Scientist: The target is 3-oxoacyl-ACP reductase from Actinomycetes: MYCLDKKQALVLCGTRGIGLGVARSLAGYGCVVTISGNDRARAKEVAQSLPGSDNRSFACDFRNSASVGDKVADTGPYDIVLLNSPGFDPGTIDELSSLQIQQAMELMLFSIQRTVEATLPAMKKNRWGRFIGITSSSLSTPVNGLAGSTIARSAVQSYLKLLANSVSQFGVTVNHVIPGKVDTDRLRSIDVAAAEESGKSVESIKNRTLEEIPLRRYGTPEDIGELVSFLASEKADYITGAGIRCDGGYMKSI

The starting binder is this nanobody, numbered sequentially along its chain: QVQLQESGGGLVQAGGSLRLSCTTSGFIIGLIFKSWFRQAPGEEREFVGAINLLDGELYYADSVKGRFTISRDNAKNTFYLQMNSLKTEDTAVYYCAALFLDGEDDSLKRYWGQGTQVTVSS

The predicted pose of the binder on its target:
């Protein structure tokens, strides 16, 4: 039992994929969940679909990090915050302009920092809180075609570690989850598209990916949600400053 | 707005060579694949070859492997199909295609060129 009943949880980017899996898991353990997304109607629909009757939603534009912070402040306070963000457009490092790097930082780092700024004071006052980030295996094995998000997520990793060091004395933990290949509508669509664009079958694309995963399956949003729910619980009081793989063994590094 | 323009098609004798070009104009960030497809009269459009722009991996249909080569010139935003040892079966309209990923909402969008005719005579 994770003792999450009636905890106030914010799930940034909670309308699909991993964020939705986290929102469902936290709500299933008794959290009152607030979902953020970019489409107000979709976010409201998702919040209404979650276990429990008091779940909420708001819309915000992560390209404007101050707007994210304002919405989080207006809808708080929160005990548990999933520090998730949208992805950034693919591109190689030699194609990426300084403006595009700035845009990736705004979208992925500054939105998270604004959320922390808006939520941390209440956690300090209550002497309890949970920040859990979602990062990527690209932190240890950069992906050449994802230069913008790789740079931004490396900065997020450092930010979360420094934050953990500063707030642990207040009973606030800060961790991040490192997913592998997670079975989402996005990944399915990418596999189908890659098959069409390469002349290979969808099965062939999938089988190649599965060979790289020791557990021989894609993860699920629920796999990530269970780890986040554990990290959000009081059973994880001694875990802070950590990056924790939930990747079926995908990452090769130690 | 992305636009694709093929060129370099024409009439060639069997055993000959031809080089197709595809120039991409407009916004190019988010581009993850560039591909060649072809469509013979009365047939469905079929895959010819592609490059995965994220890792540089090249793909070819079995029917053209060893005869066709994909290359690109990033300075000109141009994607090439070098066709050697052409056969009458290679006669088709050749299309350039581009696949984009929107990083914000993970949507995929494909764009096609207008096509260029390749005719291989015996």
């Amino acid at each position: 039992m994770y003792c999450l009943d009636k905890k106030q949880a914010l799930v940034l980017c909670g309308t699909r994929g991993i964020g939705l899996g986290v929102a469902r898991s936290l709500a299933g353990y008794g959290c009152v969940v607030t979902i953020s997304g970019n489409d107000r109607a979709r976010a409201k629909e998702v919040a209404q679909s979650l276990p429990g009757s008091d779940n909420r939603s708001f819309a915000c534009d992560f390209r404007n990090s101050a707007s994210v912070g304002d919405k989080v402040a207006d809808t708080g306070p929160y005990d548990i915050v999933l520090l998730n963000s949208p992805g950034f457009d693919p591109g190689t490092i030699d194609e990426l302009s300084s403006l595009q790097i700035q845009q990736a930082m705004e979208l992925m780092l500054f939105s998270i920092q604004r959320t922390v700024e808006a939520t941390l004071p209440a956690m300090k006052k209550n002497r309890w809180g949970r920040f859990i980030g979602i990062t990527s295996s690209s932190l240890s094995t950069p992906v050449n075609g994802l230069a913008g998000s790789t740079i931004a997520r490396s900065a997020v990793q450092s930010y979360l570690k420094l934050l953990a060091n500063s707030v642990s004395q207040f009973g606030v933990t800060v961790n991040h989850v490192i997913p592998g290949k997670v079975d989402t509508d996005r990944l399915r669509s990418i596999d189908v598209a890659a098959a069409e664009e390469s002349g290979k079958s969808v099965e062939s694309i999938k089988n190649r990916t599965l060979e790289e995963i020791p557990l021989r399956r894609y993860g699920t949003p629920e796999d990530i949600g269970e780890l986040v729910s554990f990290l959000a619980s009081e059973k994880a009081d001694y875990i802070t400053g950590a990056g924790i793989r939930c990747d079926g063994g995908y990452m090769k590094s130690i | 707005q992305v636009q694709l323009q093929e060129s370099g098609g024409g009439l060639v004798q069997a055993g000959g060579s031809l080089r197709l070009s595809c120039t991409t104009s407009g916004f190019i960030i988010g581009l993850i694949f560039k591909s060649w497809f072809r469509q013979a009269p009365g047939e469905e459009r079929e895959f010819v070859g592609a490059i995965n722009l994220l890792d540089g991996e090249l793909y070819y249909a079995d029917s053209v492997k060893g005869r066709f080569t994909i290359s690109r010139d990033n300075a000109k935003n141009t994607f090439y199909l070098q066709m050697n040892s052409l056969k009458t079966e290679d006669t088709a309209v050749y299309y350039c295609a581009a696949l984009f990923l929107d990083g914000e909402d993970d949507s995929l969008k494909r764009y096609w060129g207008q096509g260029t005719q390749v005719t291989v005579s015996s």

Colleague: The structures and effects we discuss are computed predictions, plausible but unconfirmed by measurement.

Scientist: The first round swaps the binder's Leu31 to Phe, in CDR1. Would that improve our hit?

Colleague: Yes, it is a predicted improvement, and it becomes the template for further swaps. Leu31 has no stable contact with the target, and Phe31 only grazes target Pro90. Elsewhere, binder Ile29 gains packing against target Phe88 and Gly91, and binder Leu54 forms a backbone hydrogen bond with target Gly145. The ring may therefore help indirectly, by settling the surrounding loops.

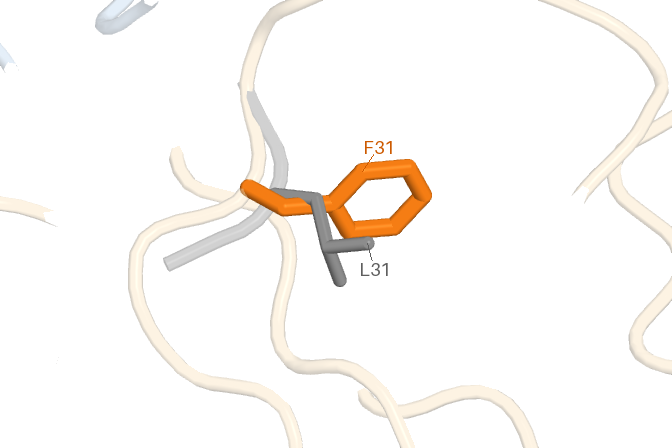
Binder Leu31 to Phe, with the old side chain gray and the new one orange; target residues, blue in close-ups, are too distant to appear here. The close-ups each come from a single predicted structure, whose polar contacts are dashed; the text goes by what most predictions agree on, which may be fewer bonds.

Scientist: How would you classify Gly30 to Arg in CDR1 with Ala50 to Val in CDR2: enhancing, neutral or detrimental?

Colleague: Severely detrimental, by prediction. In the template, Gly30 makes a backbone-to-backbone hydrogen bond with target Pro90, and Ala50 just brushes target Glu197. The variant cannot be placed reliably on the target, so its contacts are unknown. Glycine may allow a close approach that arginine obstructs, but either swap could be responsible.

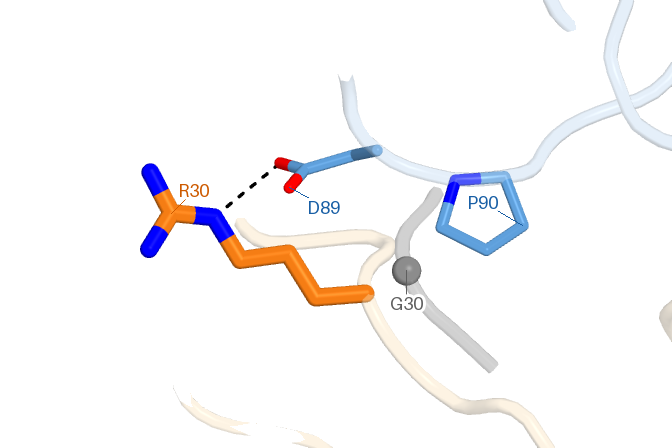
Binder Gly30 to Arg, with target Asp89 and Pro90.

Scientist: Is a version with Gly30 to Phe and Ser35 to Arg, both in CDR1, a better binder than the template?

Colleague: No, it is expected to be a far poorer one. The template has hydrogen bonds from Gly30 to target Pro90 and from Ser35 to target Glu197, while the variant has no trustworthy bound arrangement. Both swaps put bulk where there was little, so crowding at either site is plausible.

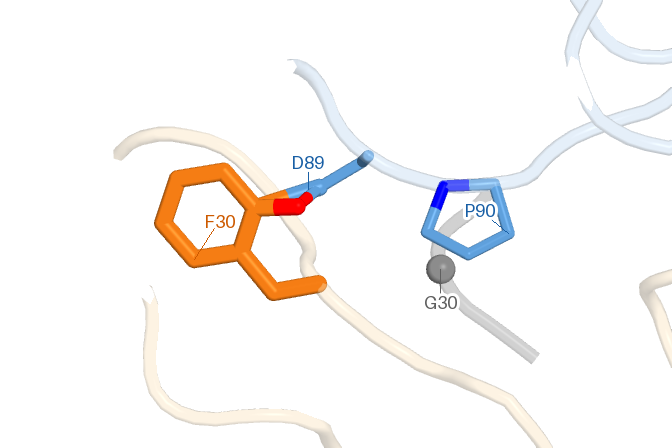
Binder Gly30 to Phe, with target Asp89 and Pro90.

Scientist: After Leu53 to Val in CDR2, does the binder attach better?

Colleague: No, it is modelled to attach about as before, so Leu53 stays. Leucine skims target Thr92 and Gly145, and valine skims those plus target Glu95. Binder Lys34 gains a salt bridge to that glutamate, while packing on target Gly199 and Lys200 is lost. Such a lightly engaged position seems to tolerate a shorter side chain.

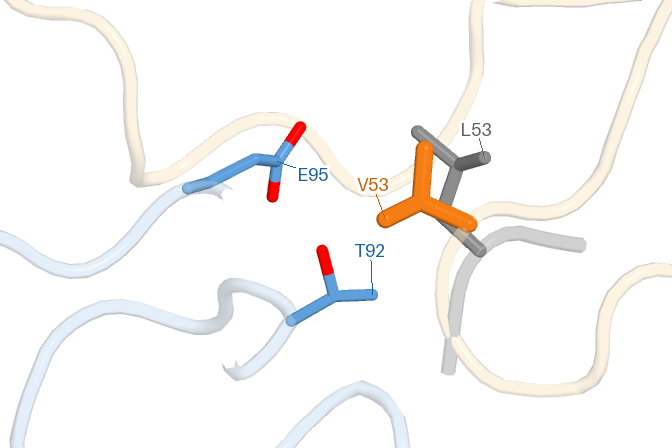
Binder Leu53 to Val, with target Thr92 and Glu95.

Scientist: Would Gly103 to Leu, in CDR3, improve on the template?

Colleague: Yes, the predicted improvement is large, and this is the new template. Gly103 offers a backbone hydrogen bond to target Asp89. Leu103 instead packs against target Gly87, Phe88 and Arg186, and its backbone bonds to that arginine. Leucine probably fills space that glycine leaves empty, since an aromatic ring and arginine's hydrocarbon stem both suit a nonpolar neighbour. Packing also shifts elsewhere, with binder Leu54 reaching target Ile190 and binder Phe47 leaving target Ser198 and Gly199.

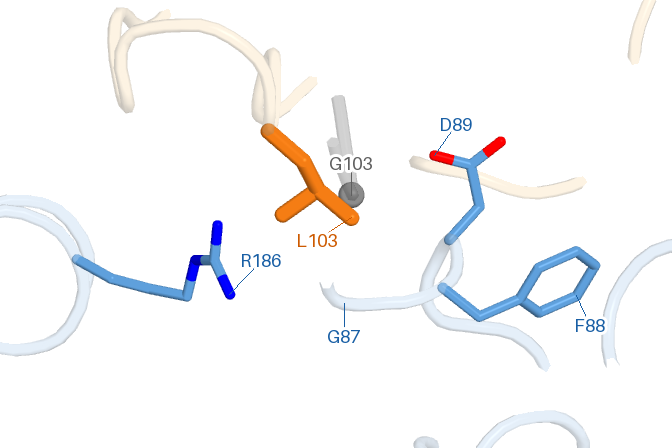
Binder Gly103 to Leu, with target Gly87, Phe88, Asp89 and Arg186.

Scientist: Is Glu104 to Thr, next door in CDR3, enhancing, neutral or detrimental?

Colleague: Neutral for computed affinity, so the template keeps Glu104. The glutamate hydrogen-bonds to target Asn38 and, through its backbone, to target Arg16, whereas threonine only brushes both. Binder Arg110 gains a salt bridge to target Glu196. Either that compensates, or the lost bonds are worth little.

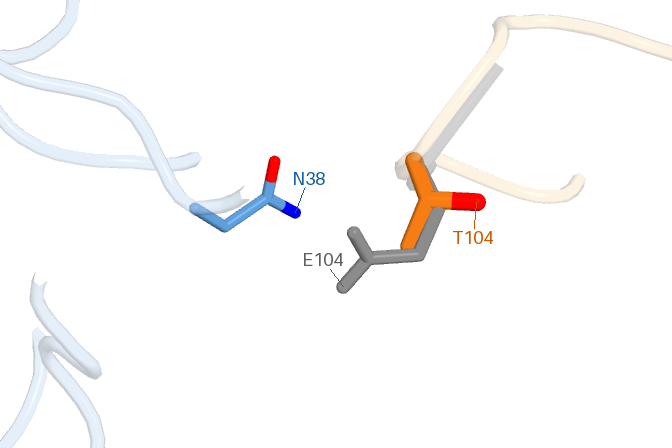
Binder Glu104 to Thr, with target Asn38.

Scientist: Does Asp106 to His, also in CDR3, make a better binder?

Colleague: No, a poorer one is predicted. Asp106 forms salt bridges with target Arg16 and Arg186. Histidine keeps the packing on target Asp185 and Arg186 and a backbone bond to target Ser189, but loses both bridges and a hydrogen bond to the Arg186 backbone. Binder Leu103 also slips off that arginine. A negative charge seems worth having here, even with the target's acidic Asp185 nearby.

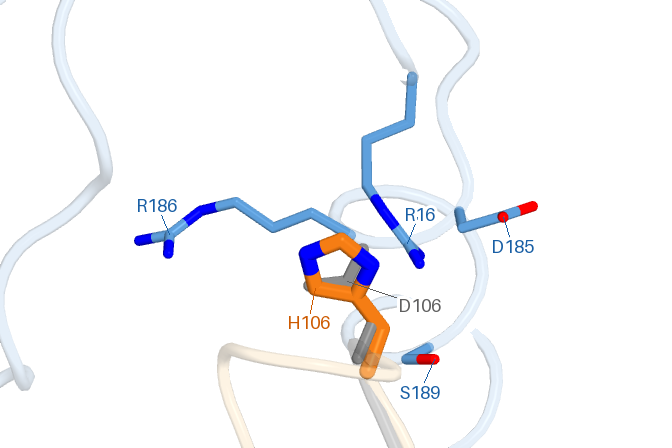
Binder Asp106 to His, with target Arg16, Asp185, Arg186 and Ser189.

Scientist: With Ile29 to Ser in CDR1, does the binder attach better than before?

Colleague: No, it is expected to attach less well. Ile29 nestles among target Phe88, Asp89, Gly91, Leu96 and Gln100. Serine trades all that for a hydrogen bond to Asp89, and binder Ile32 loses its packing on target Pro90. A small polar group apparently cannot replace a branched hydrocarbon on this partly nonpolar patch.

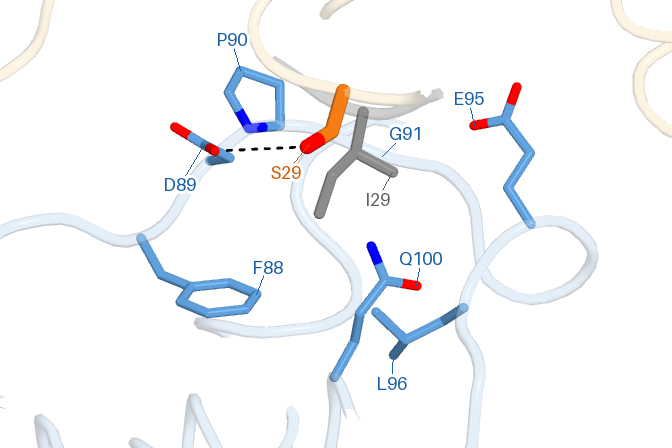
Binder Ile29 to Ser, with target residues including Phe88, Asp89, Gly91, Leu96 and Gln100.

Scientist: Would Tyr59 to Gln, in CDR2, improve our hit?

Colleague: No, it is modelled as a lateral change and is not carried forward. Both side chains rest against target Ser198, which suggests that this contact needs no aromatic ring. Salt bridges appear from binder Arg72 to target Glu95 and from binder Arg110 to target Glu196, without a net benefit.

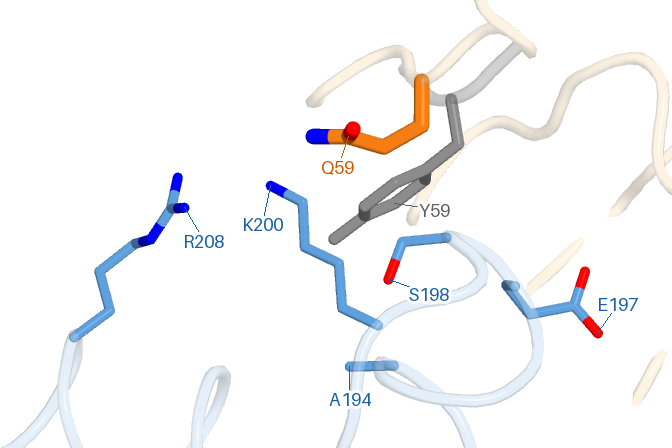
Binder Tyr59 to Gln, with target Ala194, Glu197, Ser198, Lys200 and Arg208.

Scientist: How would you classify Gly30 to Pro, in CDR1?

Colleague: Detrimental to predicted affinity. Proline lies against target Asp89 and Pro90, but glycine's backbone hydrogen bond to Pro90 disappears, and binder Ile29 loses its packing on target Phe88 and Asp89. Proline has no amide hydrogen to donate and restricts backbone shape. Together with the paired arginine and phenylalanine swaps, this suggests that the site prefers a small, flexible residue.

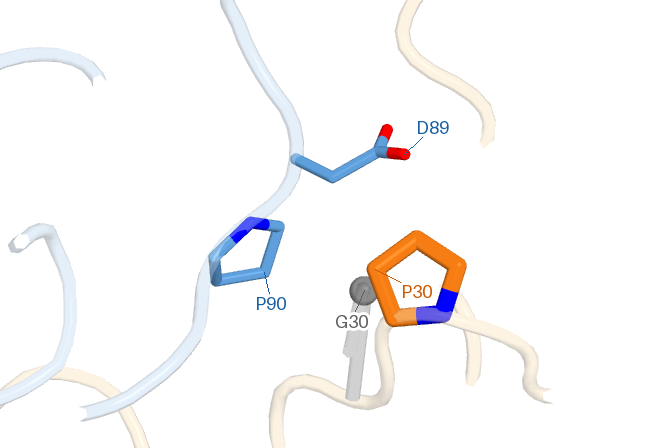
Binder Gly30 to Pro, with target Asp89 and Pro90.

Scientist: Is the version with Ser35 to His, in CDR1, a better binder than the template?

Colleague: No, it is computed to be poorer. In this template Ser35 hardly reaches target Glu197, while histidine both hydrogen-bonds to it and packs against it. Those added contacts don't explain the setback.

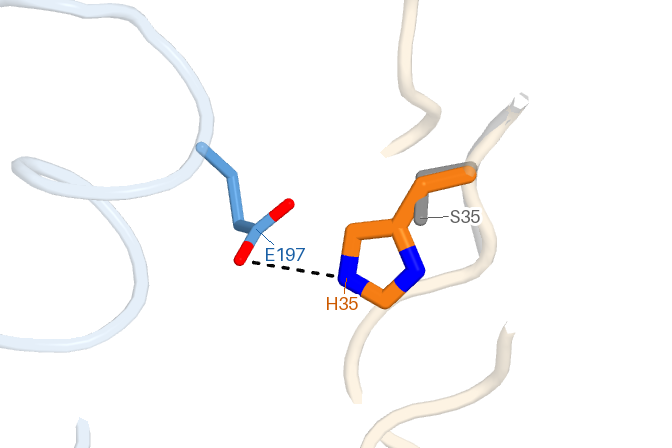
Binder Ser35 to His, with target Glu197.

Scientist: After Phe27 to Gln in CDR1 and Leu53 to Ile in CDR2, does the binder attach better?

Colleague: Yes, it is predicted to attach better, and both swaps enter the template. Phe27 has no lasting target contact, whereas Gln27 hydrogen-bonds to target Asp89, a natural partner for an amide. Leu53 grazes target Gly145, and Ile53 adds light touches on target Thr92 and Glu95. Binder Lys34 and Arg72 both gain salt bridges to that glutamate, though each bridge also appears in a neutral round. Neither swap is tested alone, so the credit goes to the pair.

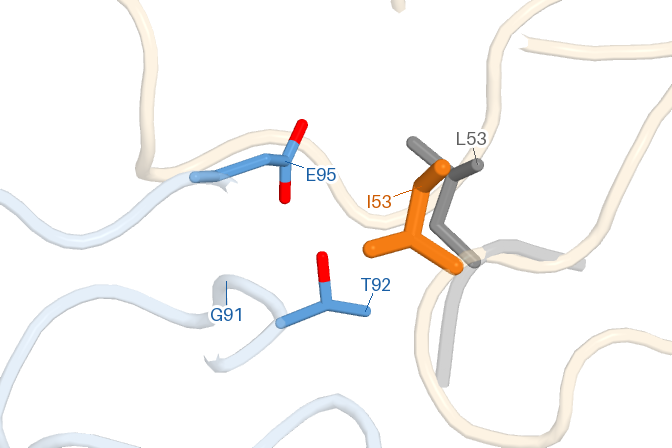
Binder Leu53 to Ile, with target Gly91, Thr92 and Glu95.

Scientist: Would Phe33 to Arg in CDR1, with Phe100 to Ile in CDR3, improve our hit?

Colleague: No, it is a large predicted setback. Phe33 lies across Ala193, Ala194 and Glu197 on a target helix. Arginine adds a salt bridge to Glu197 but gives up Ala193. Phe100 only skims target Asp89, and Ile100 has no stable contact. The links from binder Gln27 to target Asp89 and binder Lys34 to target Glu95 also vanish. The alanines may suit a flat ring better than a charge, though the two swaps cannot be separated.

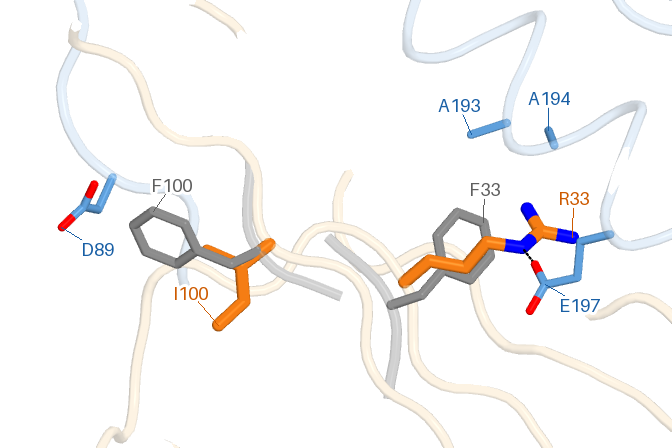
Binder Phe33 to Arg and Phe100 to Ile, with target Asp89, Ala193, Ala194 and Glu197.

Scientist: And Phe33 to Val in CDR1 with Arg110 to Tyr in CDR3: enhancing, neutral or detrimental?

Colleague: Detrimental, as modelled. Valine keeps the contact with target Glu197 but no longer covers the two alanines. Arg110 has a salt bridge to that same glutamate, whereas tyrosine merely brushes target Glu196. Lost packing, lost charge pairing or both could account for the decline.

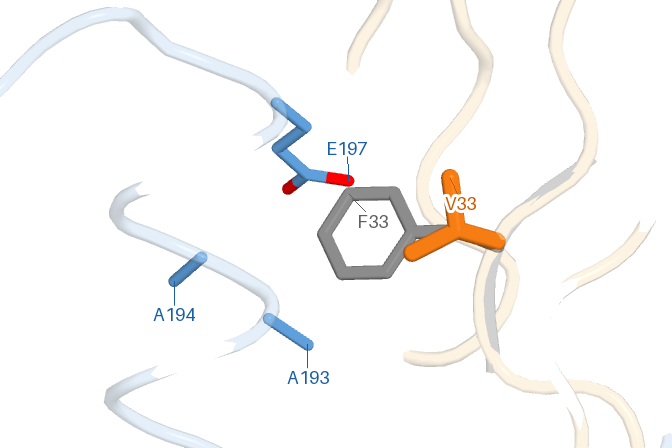
Binder Phe33 to Val, with target Ala193, Ala194 and Glu197.

Scientist: Which design comes out best overall?

Colleague: The one carrying Phe27 to Gln, Leu31 to Phe, Leu53 to Ile and Gly103 to Leu. It has a confidently modelled interface and is predicted to be far better than the start: QVQLQESGGGLVQAGGSLRLSCTTSGQIIGFIFKSWFRQAPGEEREFVGAINILDGELYYADSVKGRFTISRDNAKNTFYLQMNSLKTEDTAVYYCAALFLDLEDDSLKRYWGQGTQVTVSS

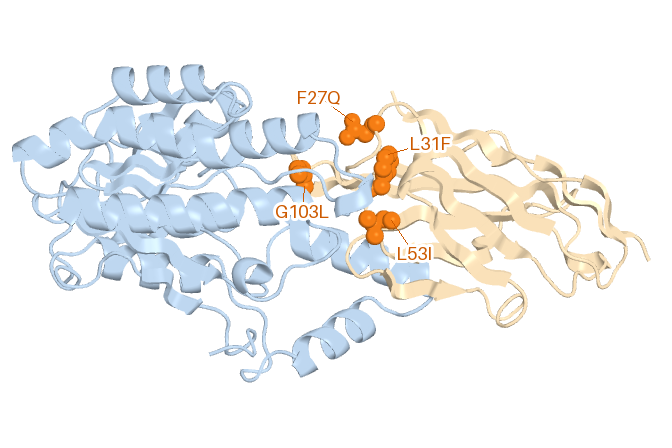
The final complex, with the target pale blue, the binder pale orange and side chains that differ from the start as orange spheres.

Scientist: What does this target want from a binder?

Colleague: The predictions favor nonpolar packing around the target loop from Gly87 to Gly91, supplied by binder Ile29 and Leu103, with binder Gly30 keeping its backbone bond to target Pro90. They favor a negative charge at binder position 106, facing target Arg16 and Arg186, and phenylalanine over leucine at binder position 31. Evidence from paired swaps is less direct, but supports binder Gln27 with Ile53, a ring at binder position 33 over the helix alanines, and binder Arg110 near target Glu197.

Binder positions 53, 59 and 104 tolerate the swaps tried. The predictions argue against replacing the binder's Gly30, enlarging its Ser35, making its Ile29 small and polar, or removing the charge from its Asp106, even where the change brings a new contact.